# Editing a nanobody against a Streptomyces STAS domain-containing protein

Target, a STAS domain-containing protein from Streptomyces: MGTRIALSPGGRAATLTVDSDIDDRARPGIESAAARLPFTVRYLTLDLARVDFVDSSLLHVLRTVDLSVSGRGGLLRVRGLRPQPSRLLTLAADLWPEARWQAYAATAGSN

Starting nanobody, numbered sequentially along the chain: DVQLVESGGGLVQPGGSLRLSCAASESISGFLLMAWYRQGPGEQRELVAVITDGGKTHYADSVKGRFTISRDNAKNMVYLLMSNLRPEDTAVYYCNRYNRSPWGQGTQVTVSS

The two are predicted to dock like this:
Amino acid sequence: MGTRIALSPGGRAATLTVDSDIDDRARPGIESAAARLPFTVRYLTLDLARVDFVDSSLLHVLRTVDLSVSGRGGLLRVRGLRPQPSRLLTLAADLWPEARWQAYAATAGSN
Amino acid sequence: DVQLVESGGGLVQPGGSLRLSCAASESISGFLLMAWYRQGPGEQRELVAVITDGGKTHYADSVKGRFTISRDNAKNMVYLLMSNLRPEDTAVYYCNRYNRSPWGQGTQVTVSS
């Protein structure tokens, strides 16, 4: 189970890479890593390319991380959605059309 | 961890109705999603219905108009009302928060033709 942070040379962008399933066990580490990013970080990428499986914890993680980043004037994007996590975000976009779920699904599926 | 226990399954004739119940060991009022899944013989488990904490619902195309998911947060219960049942609805039905382990034992629904 792991979450890794990589900062850009200027410290204005970061990539948060998740290396495990996203469930209740993974959630605190991901949220804490995002909350502890240097204030200079304006662009955060949540990289899920190595995540095969998520439960509904992904929705909580995205909400919390997005609030943390946007609260400091930053932007969150998601990269690397595999099929199962992508299906959850598509469902979430249908259930909550006013929320950002569709935007996250669209960026991952830009191919 | 939340325990979810499914019940209400049984043997029913085509065209019949059943109401499945899901009893939660803890409050469900904070759960963004509650769902029913089913798994037929030799098949993968598939999503049947979802209900949000705000009451918005989503259904698989195969059950739209026949099944209704509901939740009673005060009683920590989730229900699946199944009407106009067909033989292809035969499966073990599971209640879940959305793909969360562990899964319950499920409740068997058998629709005999």

All structures and binding effects here are computed predictions, not measurements.

## Variant 1

The binder takes three edits: Leu32 to Ile in CDR1, and Tyr98 to Ile and Asn99 to Phe in CDR3. Leu32 rests against the target's Leu59, His60, Arg63 and Trp96. Tyr98 meets target Asp55, Ser56, Leu88 and Leu91, and Asn99 meets target Phe53.

Should these edits be made, recognition of the target is predicted to deteriorate sharply. No reliable pose emerges, and no single edit can be blamed.

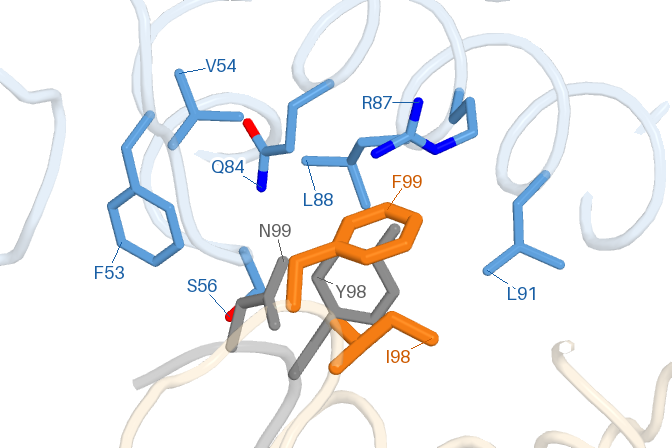
Tyr98 to Ile and Asn99 to Phe near target Phe53, Ser56, Leu88 and Leu91, with old side chains gray, new ones orange and target residues blue. Here and below, any dashes link polar atoms that lie close in one sampled model; a bond that most other predictions lack is treated as absent in the text.

## Variant 2

Binder Tyr98 to Phe removes only a hydroxyl. The tyrosine lies against target Asp55, Leu88 and Leu91, and forms a backbone-to-backbone hydrogen bond with Ser56.

Predicted binding after this edit deteriorates. Phenylalanine keeps the leucine contacts but loses Asp55 and the backbone bond. The hydroxyl may help seat the loop.

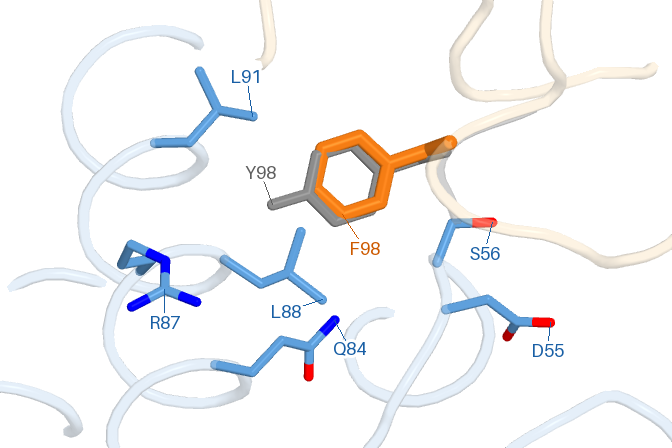
Tyr98 to Phe beside target Asp55, Ser56, Leu88 and Leu91.

## Variant 3

The binder edits are Leu32 to Ile and, in CDR2, Thr52 to Asn and Asp53 to Asn. Leu32 touches target Leu59, His60, Arg63 and Trp96. Thr52 sits against target Leu95 and Trp96, while Asp53 only grazes Trp96.

The predicted binding outlook is positive, and all three edits enter the running best. Ile32 loses Arg63, but Asn52 adds a hydrogen bond to the Leu95 backbone and Asn53 adds one to Trp96. These bonds may explain the gain, though this variant cannot divide the credit.

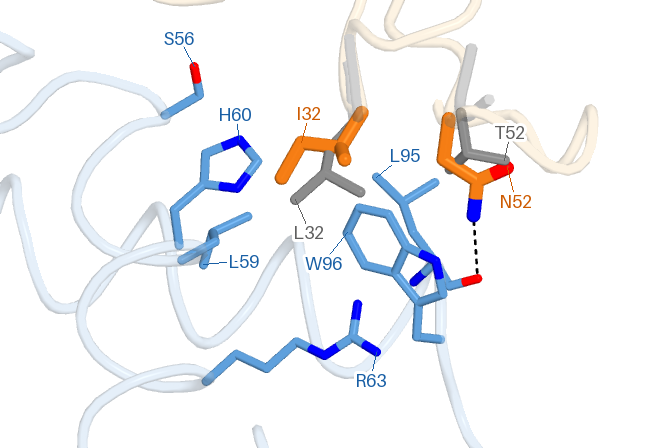
Leu32 to Ile and Thr52 to Asn near target Leu59, His60, Leu95 and Trp96.

## Variant 4

Binder Val50 to Met lengthens a CDR2 side chain that touches target Leu91 in the running best.

Should this edit be made, recognition is expected to deteriorate. Methionine reaches target Leu95 as well as Leu91, so the contacts do not explain the loss.

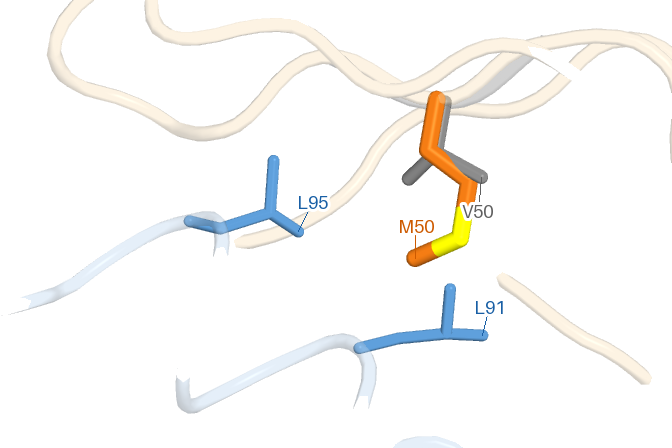
Val50 to Met beside target Leu91 and Leu95.

## Variant 5

Binder Asn99 to Arg replaces a small amide lying against Phe53 and Asp55 in a target loop.

Modelled binding after this edit weakens. Arginine touches target Phe53 and Gln84 but leaves Asp55, and binder Arg97 loses its backbone hydrogen bond to target Ser56. The longer side chain may shift CDR3.

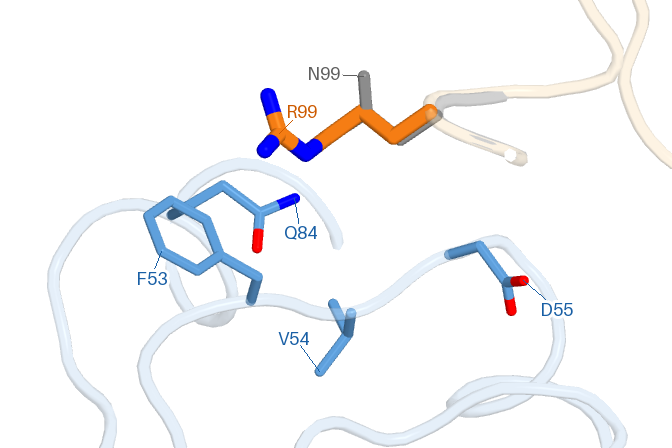
Asn99 to Arg near target Phe53, Asp55 and Gln84.

## Variant 6

Binder Tyr98 to Lys puts a flexible, charged chain in place of the ring that meets target Asp55, Leu88 and Leu91.

The predicted binding outlook is strongly negative. Lysine only brushes target Asp55 and Ser56, and the leucine contacts vanish. This nonpolar helical surface probably needs the ring's broad face.

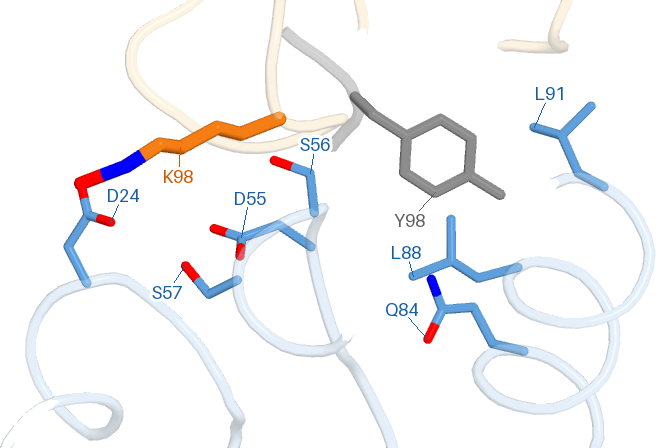
Tyr98 to Lys near target Asp55, Ser56, Leu88 and Leu91.

## Variant 7

Binder Asn52 to Asp keeps the shape but adds charge. The asparagine touches target Leu95 and Trp96 and hydrogen-bonds to the Leu95 backbone.

With this edit, recognition is predicted to deteriorate. Aspartate bonds to Trp96 instead and leaves Leu95, while binder Arg97 loses its bond to target Ser56. A likely cause is that a carboxylate cannot donate a hydrogen bond to a backbone carbonyl.

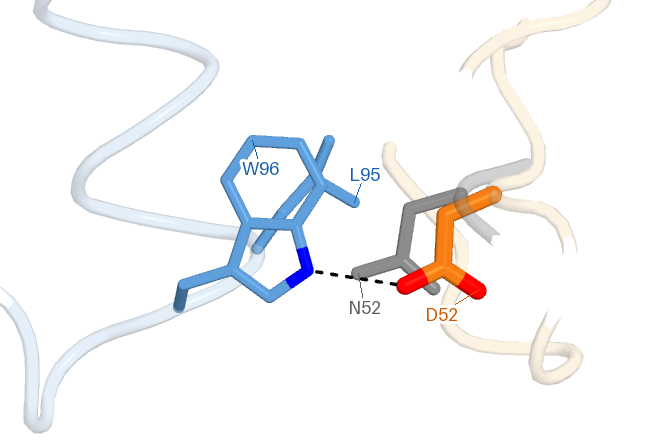
Asn52 to Asp beside target Leu95 and Trp96.

## Variant 8

Binder Leu33 to Tyr enlarges a CDR1 residue that rests on target Trp96.

Computed binding after this edit falls steeply. The complex has no dependable pose, so there are no new contacts to read. The ring may simply be too bulky here.

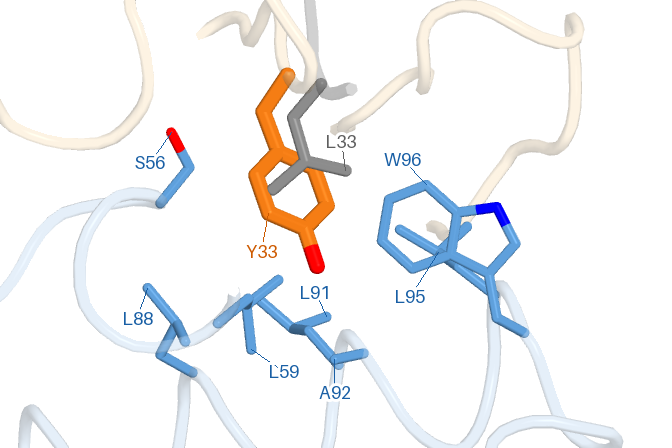
Leu33 to Tyr near target Leu59, Leu91, Leu95 and Trp96.

## Variant 9

Binder Arg100 to His alters a CDR3 residue that forms a salt bridge with target Asp24, touches Asp55 and hydrogen-bonds to Ser56.

The predicted binding outlook is positive, and His100 joins the running best. Histidine hydrogen-bonds to target Asp55 and to Ser56, including its backbone. Binder Arg97 takes over the Asp24 salt bridge, and binder Leu33 reaches target Leu59. The compact ring seems to suit this polar spot while its neighbour supplies the charge.

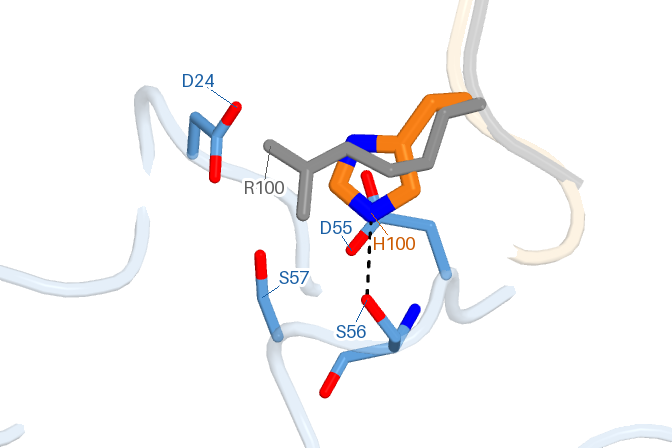
Arg100 to His near target Asp24, Asp55 and Ser56.

## Variant 10

Binder Asn52 to Thr restores the starting residue, replacing the amide that bonds to the target's Leu95 backbone.

Should this edit be made, recognition is expected to decline. Threonine still touches target Leu95 and Trp96, but the bond passes to binder Lys56, and CDR3 loses contacts with target Phe53, Asp55 and Ser56. This suggests that Asn52 contributed to the gain in variant 3.

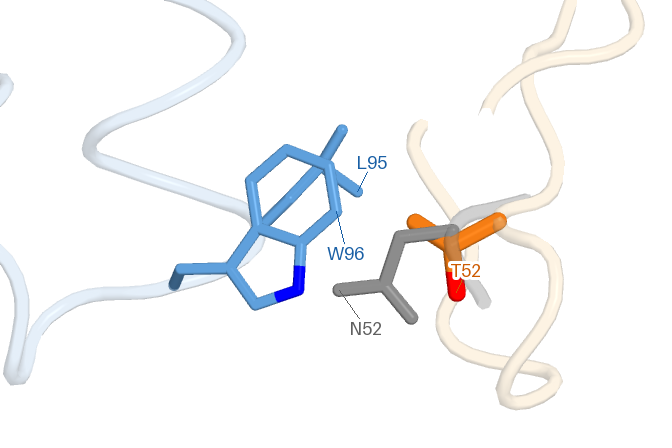
Asn52 to Thr beside target Leu95 and Trp96.

## Variant 11

The binder edits are Asn52 to Ile, Asn99 to Phe and His100 to Ala. Asn52 bonds to the target's Leu95 backbone, Asn99 touches target Phe53 and Asp55, and His100 bonds to Asp55 and Ser56.

Predicted binding after these edits deteriorates greatly. All three new residues still touch the target, but the hydrogen bonds from positions 52 and 100 are gone. Nonpolar contact apparently cannot replace them, although the individual effects are unresolved.

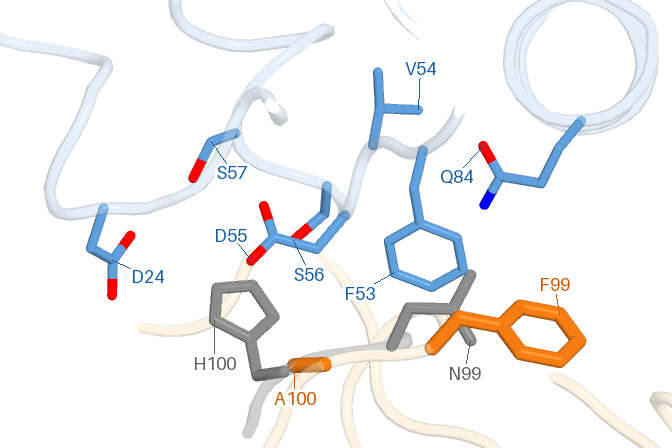
Asn99 to Phe and His100 to Ala near target Phe53, Asp55 and Ser56.

## Variant 12

Binder His58 to Asp changes a CDR2 residue that touches target Leu91 and hydrogen-bonds to Asp94.

The predicted binding outlook is negative. Aspartate keeps the Leu91 contact but loses the bond and places a negative charge near Asp94. Repulsion probably adds to the cost.

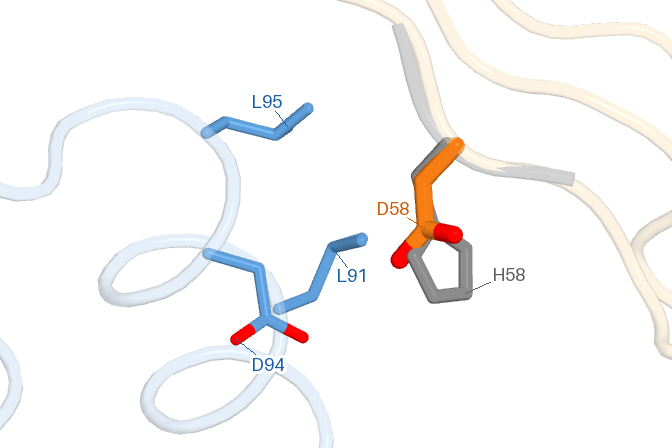
His58 to Asp beside target Leu91 and Asp94.

## Variant 13

Binder Asn52 to Ser shortens the side chain that spans target Leu95 and Trp96.

If this edit is made, recognition is predicted to worsen. Serine touches only Trp96, and binder Arg97 and Tyr98 lose their backbone bonds to target Ser56. Its hydroxyl can donate a hydrogen bond but probably falls short of the Leu95 backbone.

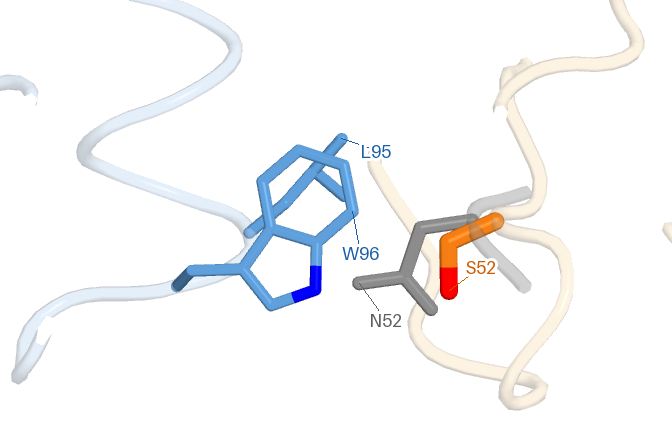
Asn52 to Ser beside target Leu95 and Trp96.

## Variant 14

Binder Arg97 to Asn replaces the residue that pairs with target Asp24 and bonds through its backbone to Ser56.

Modelled binding after this edit deteriorates. Asparagine makes only marginal contact with Ser56, and binder Leu33, Tyr98 and Asn99 also lose contacts. Arginine's reach and charge likely anchor the loop.

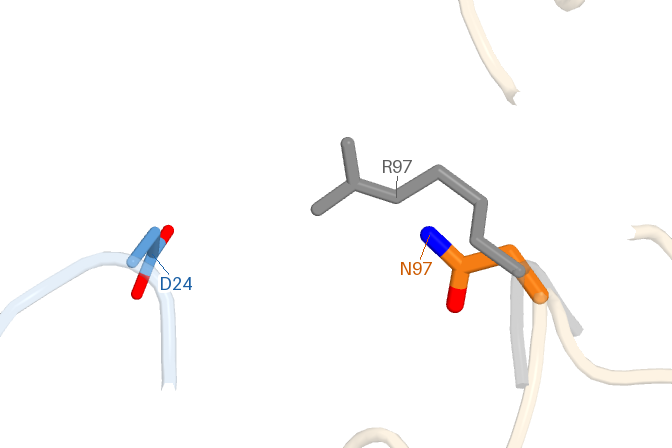
Arg97 to Asn near target Asp24.

## Variant 15

The binder edits are Asn52 to Tyr, Arg97 to Leu and Tyr98 to Asn. The old residues hold target Leu95 and Trp96, Asp24 and Ser56, and Ser56, Leu88 and Leu91, respectively.

The predicted binding outlook is strongly negative, and no trustworthy pose is found. Losing the amide, charge and ring together may remove too many anchors.

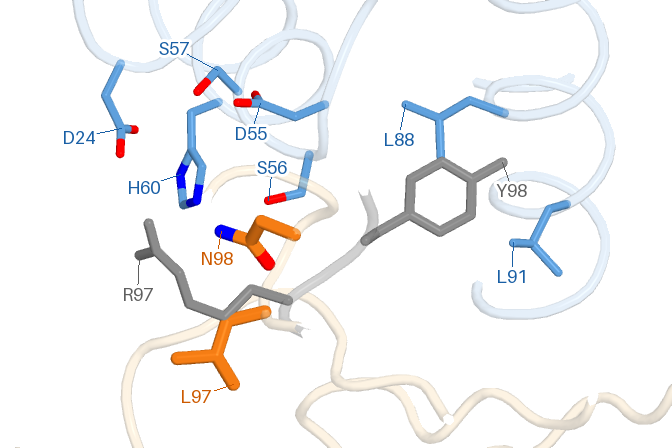
Tyr98 to Asn and Arg97 to Leu, laid onto the earlier design's pose near target Asp24, Ser56, Leu88 and Leu91.

## Variant 16

The binder edits are Gly30 to His in CDR1, Asn52 to Gln and Asn99 to Arg. Gly30 skims target His60, Asn52 bonds to the target's Leu95 backbone, and Asn99 touches target Phe53 and Asp55.

Should these edits be made, recognition is predicted to fall sharply. The pose is too uncertain to interpret. Arg99 was unfavorable alone, but the other edits' shares are unknown.

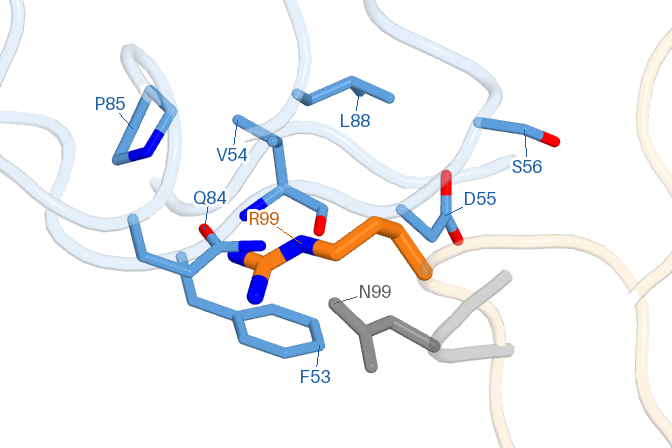
Asn99 to Arg, laid onto the earlier design's pose near target Phe53, Asp55 and Gln84.

## Variant 17

Binder Ile32 to Asn puts a polar side chain where isoleucine touches target Leu59, His60 and Trp96.

Predicted binding after this edit remains comparable, and the running best keeps Ile32. Asparagine loses Leu59, stays on Trp96 and hydrogen-bonds to His60, while binder Asn53 bonds to Trp96. The polar gains may offset the lost packing.

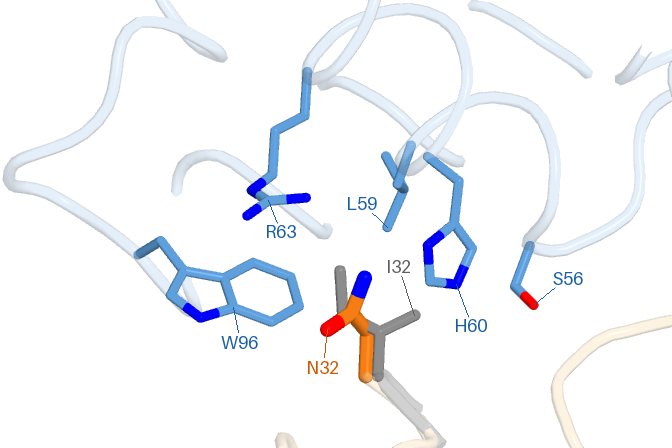
Ile32 to Asn near target Leu59, His60 and Trp96.

## Variant 18

Binder Asn52 to Lys exchanges the amide beside target Leu95 and Trp96 for a long, charged chain.

The predicted binding outlook is negative. Lysine touches both residues but makes no bond to the Leu95 backbone. As with aspartate, threonine and serine, that missing bond is a plausible cause.

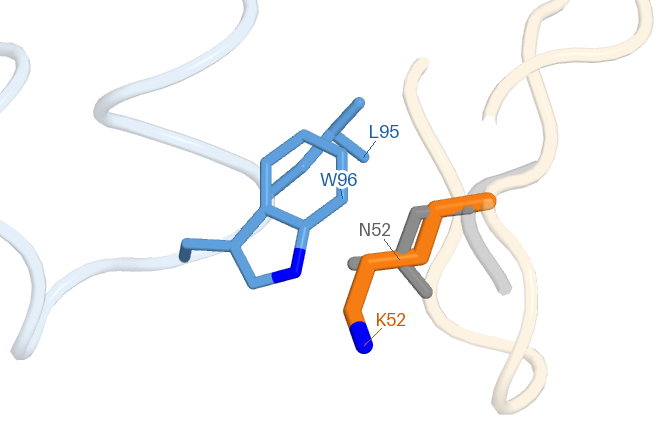
Asn52 to Lys beside target Leu95 and Trp96.

## Variant 19

Binder Asn53 to Asp restores the starting residue at a position that now only grazes target Trp96.

Should this edit be made, recognition is predicted to improve, and Asp53 enters the running best. It forms a salt bridge with target Arg63, while binder Ile32 regains Arg63 and binder Leu33 reaches target Ser56. The starting design has Asp53 without this bridge, so the other retained edits may help position it.

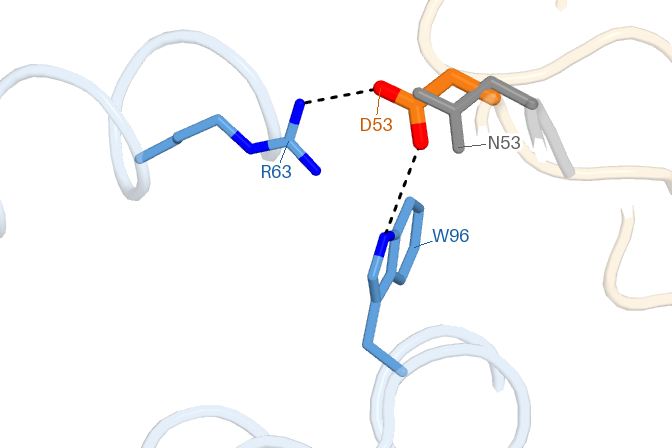
Asn53 to Asp near target Arg63 and Trp96.

## What this target wants from a binder

The best design overall carries Leu32 to Ile, Thr52 to Asn and Arg100 to His. It has a confidently modelled interface and is predicted to bind far better than the start.

Final nanobody: DVQLVESGGGLVQPGGSLRLSCAASESISGFILMAWYRQGPGEQRELVAVINDGGKTHYADSVKGRFTISRDNAKNMVYLLMSNLRPEDTAVYYCNRYNHSPWGQGTQVTVSS

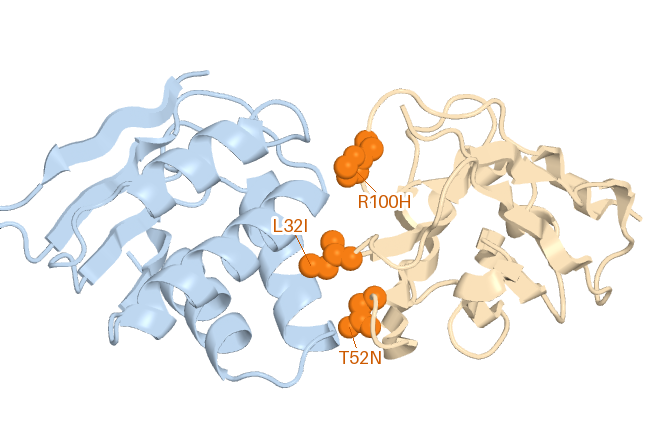
The whole final complex, with the target pale blue, the binder pale orange and side chains that differ from the start as orange spheres.

In CDR3, the predictions favor Arg97 for the charge of target Asp24, Tyr98 against target Leu88 and Leu91, a compact Asn99 by target Phe53, and His100 bonding to target Asp55 and Ser56. Backbone bonds from binder positions 97 and 98 to Ser56 appear worth preserving.

In CDR2, they favor Asn52 bonding to the target's Leu95 backbone, Asp53 opposite target Arg63, His58 beside target Asp94, and a small Val50 on target Leu91. In CDR1, they favor Leu33 against target Leu59 and Trp96, while position 32 accepts isoleucine or asparagine about equally.

The predictions argue against extra bulk at binder positions 33, 50 and 99, negative charge at 58, and giving up the amide at 52, the arginine at 97 or the tyrosine at 98, even for phenylalanine.